Side-chain changes in a minibinder against a Vibrio DUF2383 protein

The target is a DUF2383 domain-containing protein from Vibrio, with the sequence: MKNNDITSIIELIESGNIIYEKAINNMNDQRLVKTLFDIYSVKMCATMKLRPLFHRSTEFQDDTPVSYTIKARERYIDMMENPHQNQDALYLRQLKGVESKILLDIENLLEQDPQWEGRGKLITVKDEMKRCHKKINKMYMAQ

The starting design is an 88-residue minibinder: MEKDELEEFKEEKKELKEKVKELEKYVFRLFKLVKKRVEKSNDKSEIIKGMFIFKIFKLYLDFLNALDEVIEDEIKEIKDYFKEEKKK

Folding the sequences together gives this model.
Amino acid sequence: MKNNDITSIIELIESGNIIYEKAINNMNDQRLVKTLFDIYSVKMCATMKLRPLFHRSTEFQDDTPVSYTIKARERYIDMMENPHQNQDALYLRQLKGVESKILLDIENLLEQDPQWEGRGKLITVKDEMKRCHKKINKMYMAQ
Amino acid sequence: MEKDELEEFKEEKKELKEKVKELEKYVFRLFKLVKKRVEKSNDKSEIIKGMFIFKIFKLYLDFLNALDEVIEDEIKEIKDYFKEEKKK
């Protein structure tokens, strides 16, 4: 169960990174794009810190969680195909939602097992995702 | 499989896992270098190049992760084999 929950968090972070990639390619404000790239790099490193925590299970079967994560990622991409001129605000709104979901899922997992050996790394990732969320909120509110 | 051969195999797998950890640290250092380069740039094309480089590094990390899983699976199979031999 713990391995499935952490896999879901990694896949949510990776799904969110697809939206960061699209935003970086399509947004015109260079300061926003540089900040999004910084957040993107932090989130990539976060998945690197988390991945070793699950690969130890030889009994792990993740077909179902991966399928749900892929569907959620595609829904975010579809929402970003808005024809309106305010694309930057739409991207930031979607990224704000993704960052909020990541934090909620991390907090729920941390509450389940206080003695889990990966707890320290997950708390570090949570703090990094909190900083990412604050940056996205600031950027969105400035639109 | 003799006891000496098992110990040698376990040691080889331990050395391989340490090399995987070293490669992961190297990839983290490369992430930092790319991030610093992008921070100094005023050109969106450099940011997009940085993003592409990060995706390549992620492929390396996914490969290293899969390799570590194969090593763990091989260790488990060897342990299971000797556990069954003891029951005979």

All structures and effects on binding described here are computed predictions that only experiments could confirm.

The first variant puts arginine in place of the binder's Met51, which rests against target Glu21, Ile24, Phe37 and Tyr40, and asparagine in place of Asp68, which hydrogen-bonds to target His55. It is a poorer predicted binder, and no reliable bound arrangement emerges. A charge in the largely hydrophobic site around the methionine is a plausible cause, although the two changes are not separated.

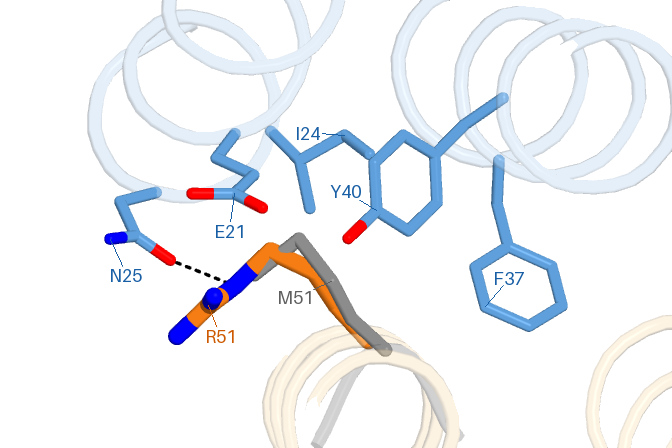
Arginine in place of Met51 near target Glu21, Ile24, Phe37 and Tyr40, with the old side chain gray, the new one orange and target residues blue. Dashes in these pictures mark polar contacts in a single prediction; the text goes by what most predictions agree on, which may be fewer bonds.

The next variant has glutamine in place of Asp43, a binder loop residue that grazes target Gln30, and arginine in place of Lys44. The lysine lies against target Asn25 and Gln30 and hydrogen-bonds to the backbone of Ile24, Asn25 and Met27. The modelled interaction is essentially unchanged. Arginine keeps those backbone bonds, which suggests that either long, positive donor can serve.

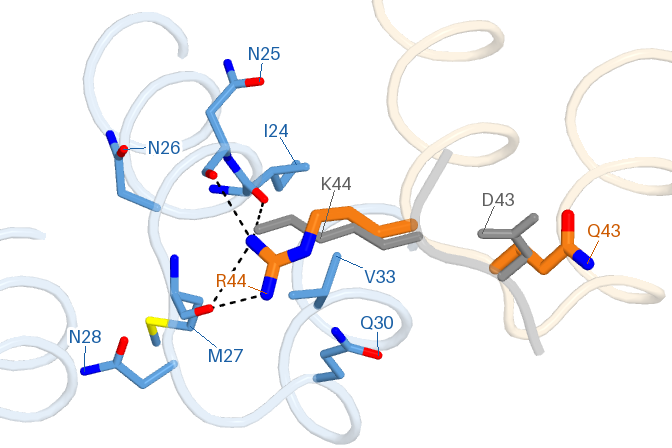
Arginine in place of Lys44 and glutamine in place of Asp43, with target Ile24, Asn25, Met27 and Gln30.

Isoleucine in place of Met51 is then paired with valine in place of Phe54, whose ring contacts target Phe37, Tyr40 and Ser41. The modelled interface holds steady. Isoleucine meets the same residues as methionine, while valine reaches target Phe37, Tyr40 and Met44. Branched aliphatic side chains therefore seem able to cover this surface.

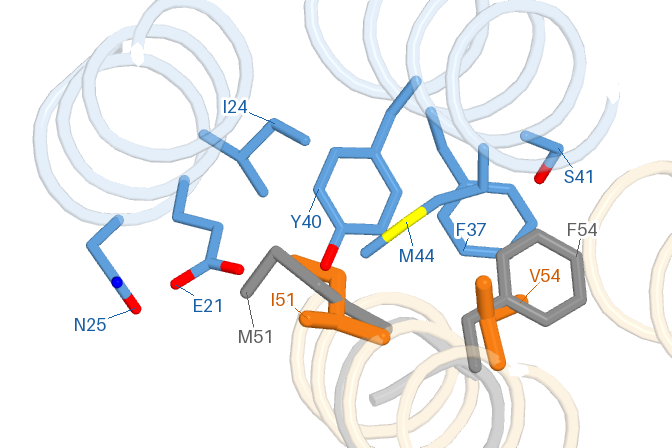
Isoleucine in place of Met51 and valine in place of Phe54, with target Ile24, Phe37, Tyr40 and Met44.

Another variant combines glycine in place of Lys44, the donor to the target backbone, with tryptophan in place of Phe54, beside target Phe37. The modelled interaction gets weaker, and the binder cannot be placed with confidence. Glycine has no side chain to make hydrogen bonds and may loosen the helix, while tryptophan may be too bulky. Either could be responsible, and the starting sequence remains the working design.

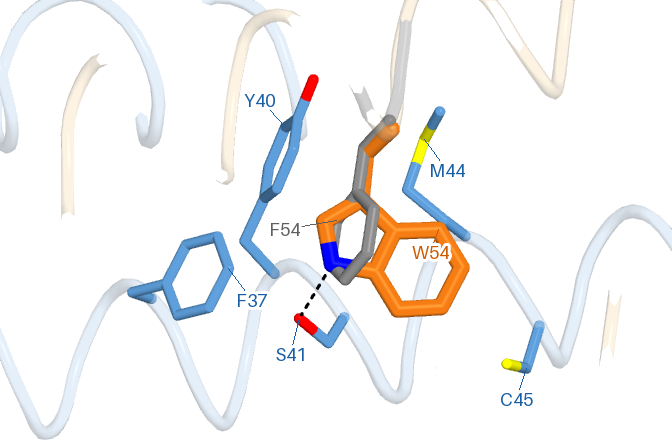
Tryptophan in place of Phe54, with target Phe37, Tyr40, Ser41 and Met44.

Leucine in place of Phe54, the ring over target Phe37, Tyr40 and Ser41, comes next, along with asparagine in place of Val70, which has no lasting target contact. The modelled interface improves greatly, and both changes enter the working design. Leucine sits against target Phe37 and Met44, and the asparagine just brushes target Ser57. Binder Phe31 and Lys35 gain contact with target Met44 and Ser41 respectively, although Lys35 loses its salt bridge to target Asp38. Leucine may let the helices settle together more favorably, but the gain cannot be assigned to it alone.

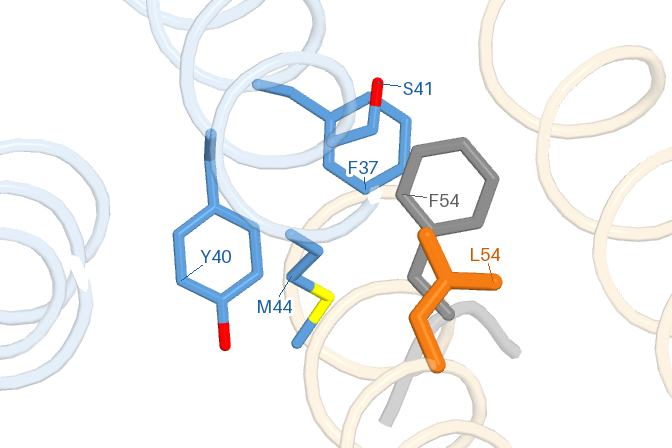
Leucine in place of Phe54, with target Phe37, Tyr40, Ser41 and Met44.

On this background, asparagine goes in place of Lys35, which touches target Ser41, and glutamine in place of Asp62, which forms a salt bridge with target Arg51 close to the like-charged Glu14. The result is a comparable predicted binder. The asparagine hydrogen-bonds to target Ser41, and the glutamine contacts target Met48 and hydrogen-bonds to target Asp63. These interactions, with the relief of repulsion, may offset the lost salt bridge.

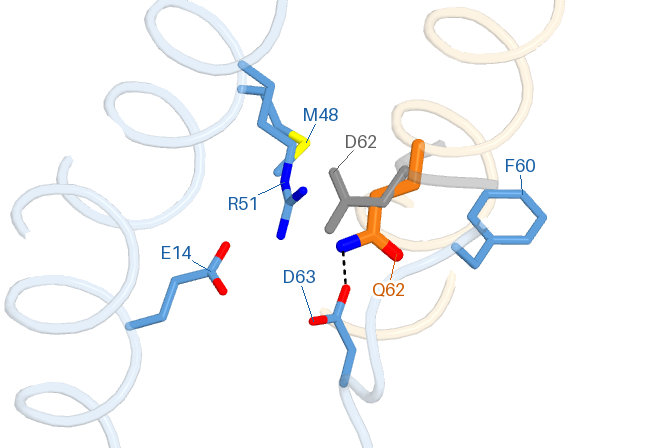
Glutamine in place of Asp62, with target Glu14, Met48, Arg51 and Asp63.

The binder's Lys58 pairs with target Glu14 and lies across Met44 and Met48, near the positive Arg51, whereas its Glu69 only skims the target around Pro52 and Arg56. With asparagine in place of Lys58 and aspartate in place of Glu69, the modelled interaction stays about as strong. Asparagine keeps the methionine contacts and hydrogen-bonds to Glu14, while aspartate meets target His55 and bonds to the backbone of Arg56. The lysine's salt bridge appears replaceable, at least in this pairing.

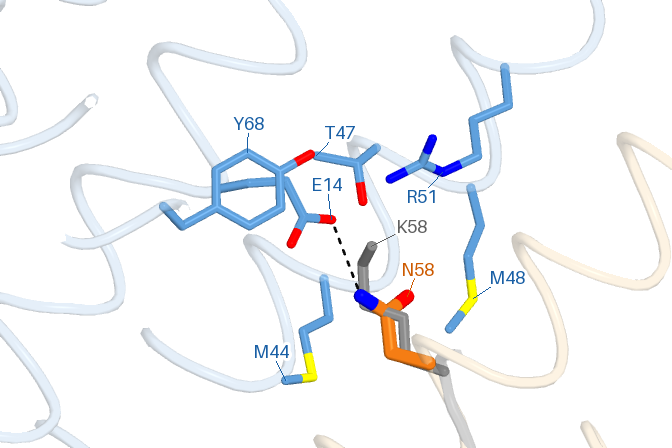
Asparagine in place of Lys58, with target Glu14, Met44, Met48 and Arg51.

Valine in place of Ile48 and methionine in place of Phe63 alter binder residues in faint contact with the target, the former at Ile24 and Asn25 and the latter at Phe60. The modelled interface is much the same. Valine remains as loosely engaged and methionine finds no stable partner, so neither position seems to contribute much.

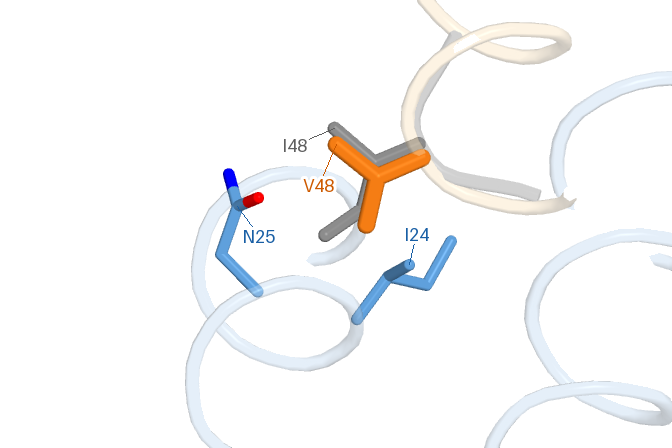
Valine in place of Ile48, with target Ile24 and Asn25.

The following variant has glutamine in place of Ala66, which lacks a consistent target contact, and histidine in place of the lightly engaged Glu69. It is neither a better nor a poorer predicted binder. Histidine rests on target Pro52 and His55, and glutamine grazes target Arg56 and Glu59. Contacts at this edge may be too exposed to add much.

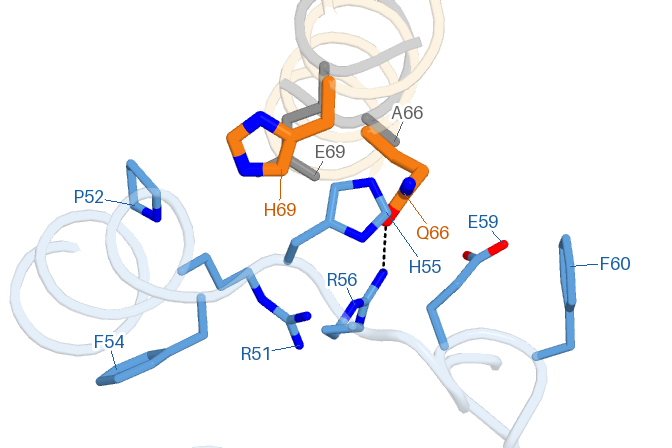
Histidine in place of Glu69 and glutamine in place of Ala66, with target Pro52, His55, Arg56 and Glu59.

Isoleucine in place of Leu61, which contacts target Met48, is combined with phenylalanine in place of the peripheral Glu69. The modelled interaction shows no clear shift. Isoleucine preserves the Met48 contact, and the new ring lies against the target's Pro52, Phe54 and His55. Even an aromatic group at this edge brings no evident benefit.

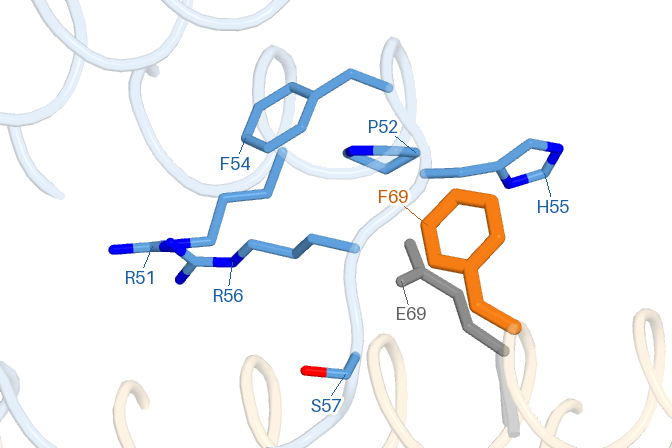
Phenylalanine in place of Glu69, with target Pro52, Phe54 and His55.

In the binder's first helix, Glu39 makes a backbone hydrogen bond to target Lys34 and sits near the negative Asp38, while Asn42 in the binder's loop also bonds to Lys34. With leucine in place of Glu39 and glycine in place of Asn42, the modelled interaction gets stronger, and both changes are carried forward. Leucine keeps the backbone bond and nestles against target Lys34, Phe37 and Asp38, whereas glycine makes only glancing contact. Binder Lys35 regains its salt bridge to Asp38 and hydrogen-bonds to target Ser41, and binder Lys55 reaches target Tyr40. Exchanging charge repulsion for nonpolar packing is a likely explanation, though glycine may also ease the turn.

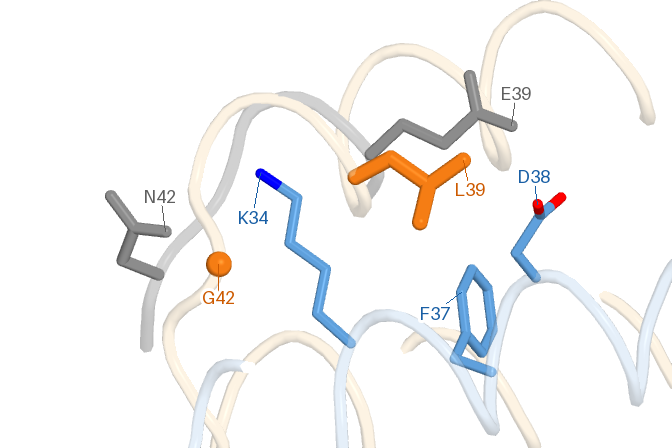
Leucine in place of Glu39 and glycine in place of Asn42, with target Lys34, Phe37 and Asp38.

Phenylalanine then returns in place of Leu54, which touches target Phe37 and Met44, together with glutamine in place of Lys58, the partner of target Glu14 and Met44. The modelled interface is on a par with the new working design. The ring recovers its original contacts, and glutamine lies on target Met44 and Met48 without a salt bridge. Leucine's apparent advantage may thus depend on its neighbors, or the earlier gain may owe something to binder Asn70.

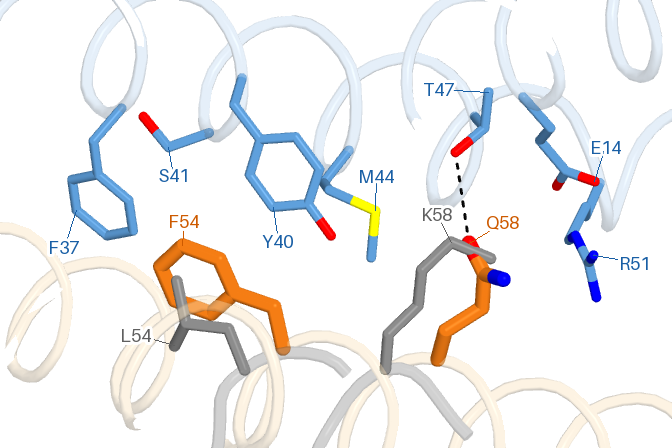
Glutamine in place of Lys58 and phenylalanine in place of Leu54, with target Glu14, Phe37, Tyr40 and Met44.

Asparagine in place of Phe31, which covers target Met44, Cys45 and Met48, is tried with threonine in place of Asp73, which scarcely reaches target His55. The modelled interface deteriorates sharply. Asparagine hydrogen-bonds to target Ser41 but leaves the sulfur-containing patch, and threonine has no persistent contact. The loss of the ring is the likelier cause, since a small polar group is a poor substitute for broad hydrophobic packing.

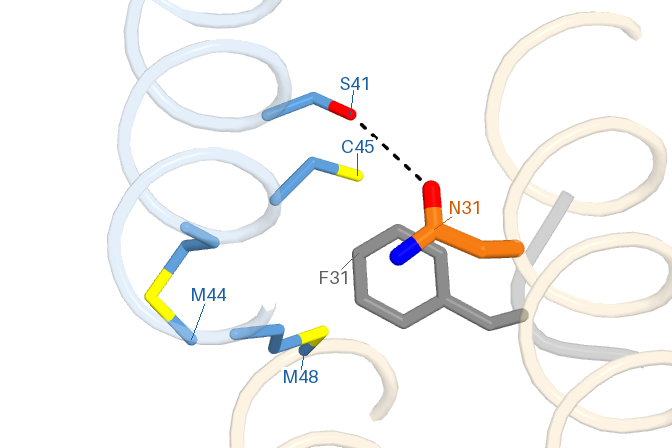
Asparagine in place of Phe31, with target Ser41, Met44, Cys45 and Met48.

Asparagine in place of Lys58 and aspartate in place of Glu69 recur on the current working design, where the lysine still pairs with target Glu14 and the glutamate remains marginal. Again the variant is an equivalent predicted binder. Asparagine contacts target Met44 and Met48, now without bonding to Glu14. The aspartate bonds to the backbone of target Arg56, and binder Asp62 gains a salt bridge to that arginine, which may compensate.

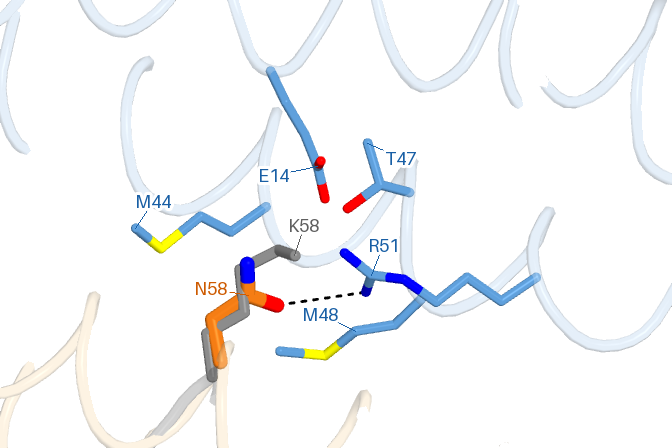
Asparagine in place of Lys58, with target Glu14, Met44, Thr47 and Met48.

Histidine in place of Ile48, which skirts target Ile24 and Asn25, accompanies tryptophan in place of Met51, still seated among target Glu21, Ile24, Phe37 and Tyr40. The modelled interaction gets much weaker. Both new side chains touch target Asn25, and tryptophan hydrogen-bonds to Glu21 and Tyr40 but loses Ile24 and Phe37. The indole probably fits poorly in the methionine's space, although histidine may share the responsibility.

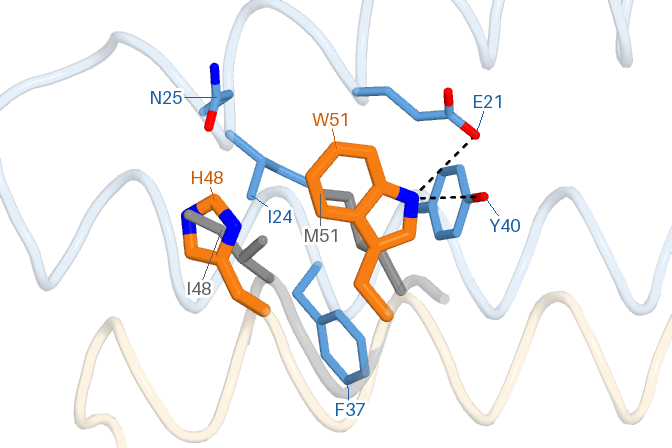
Tryptophan in place of Met51 and histidine in place of Ile48, with target Glu21, Ile24, Asn25, Phe37 and Tyr40.

A further variant carries methionine in place of Phe28, which lies on target Cys45 and Met48, and glutamate in place of Asp43, at the fringe of target Gln30. The modelled interface is little affected. Methionine retains only the Met48 contact, and glutamate stays at the fringe. A flexible hydrophobic residue seems sufficient at binder position 28.

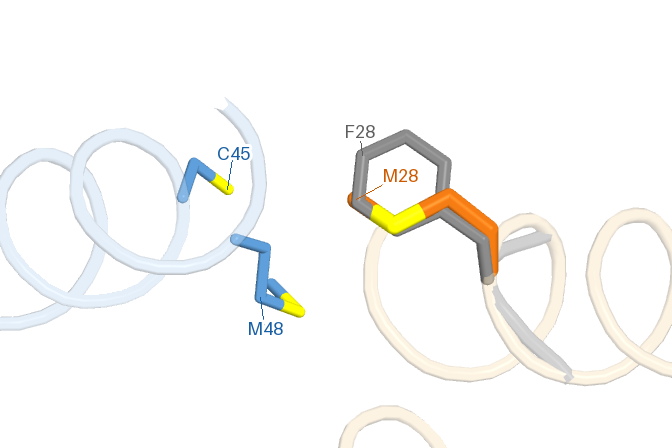
Methionine in place of Phe28, with target Cys45 and Met48.

The binder's Ile47 fits against target Val33, Lys34 and Phe37, and its Gly50 lies just within reach of Phe37. Methionine in place of Ile47 with tyrosine in place of Gly50 gives a poorer predicted binder. Methionine keeps the same partners and tyrosine meets Phe37, but binder Phe31 loses target Met44 and Cys45, and binder Lys35 loses its bond to target Ser41. The added bulk may displace the binder's first helix.

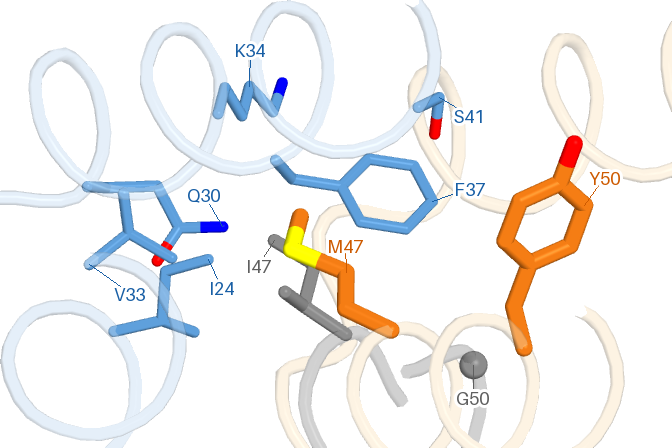
Methionine in place of Ile47 and tyrosine in place of Gly50, with target Val33, Lys34 and Phe37.

Phenylalanine in place of Met51, in the site lined by target Ile24 and Phe37, is paired with glutamate in place of Asp62, the partner of target Arg51. The modelled interface deteriorates greatly. Both new residues keep their predecessors' partners, so their own contacts do not explain the result. Elsewhere, binder Phe28 loses target Met48 and binder Lys55 loses target Tyr40 and Met44, perhaps because a rigid ring or a longer acid shifts the helices.

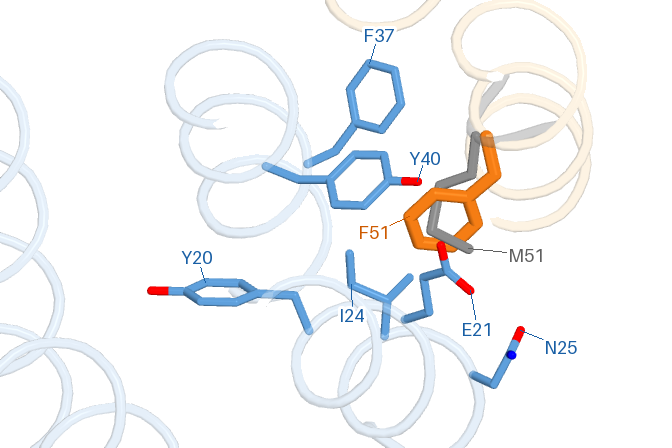
Phenylalanine in place of Met51, with target Glu21, Ile24, Phe37 and Tyr40.

The best design overall carries Leu39, Gly42, Leu54 and Asn70. It is a far better predicted binder than the starting design, with a confidently modelled interface, and its sequence is: MEKDELEEFKEEKKELKEKVKELEKYVFRLFKLVKKRVLKSGDKSEIIKGMFILKIFKLYLDFLNALDENIEDEIKEIKDYFKEEKKK

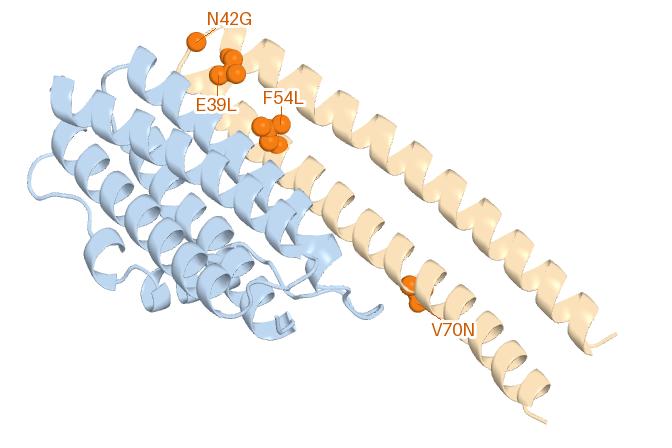
The whole final complex, with the target pale blue, the binder pale orange and side chains that differ from the start shown as orange spheres.

Against this target, the predictions favor a hydrophobic binder face that covers both the Phe37 region and the patch formed by Met44, Cys45 and Met48. Binder Val38, Leu39, Ile47 and Met51 serve the first, Phe28, Phe31 and Leu61 serve the second, and Leu54 spans the two. Because changes come in pairs, the preferences of single binder positions remain inferences. Position 31 appears to need a large nonpolar group and position 51 a moderately sized, nonaromatic one such as methionine or isoleucine. Position 54 accepts leucine, valine or phenylalanine, and leucine is favored over an acid at position 39, beside target Asp38.

Around this core, the predictions favor lysine or arginine at binder position 44 to bond with the target backbone. Binder Lys35, Lys55, Lys58 and Asp62 pair with target Asp38, Glu21, Glu14 and Arg51 respectively, although neutral amides are tolerated at 35, 58 and 62, and extra contacts near target His55 bring no predicted gain. The changes to avoid are those that accompany weaker modelled binding: arginine or an aromatic ring at 51, a small polar residue at 31, glycine at 44 combined with tryptophan at 54, and added bulk around 47 and 50.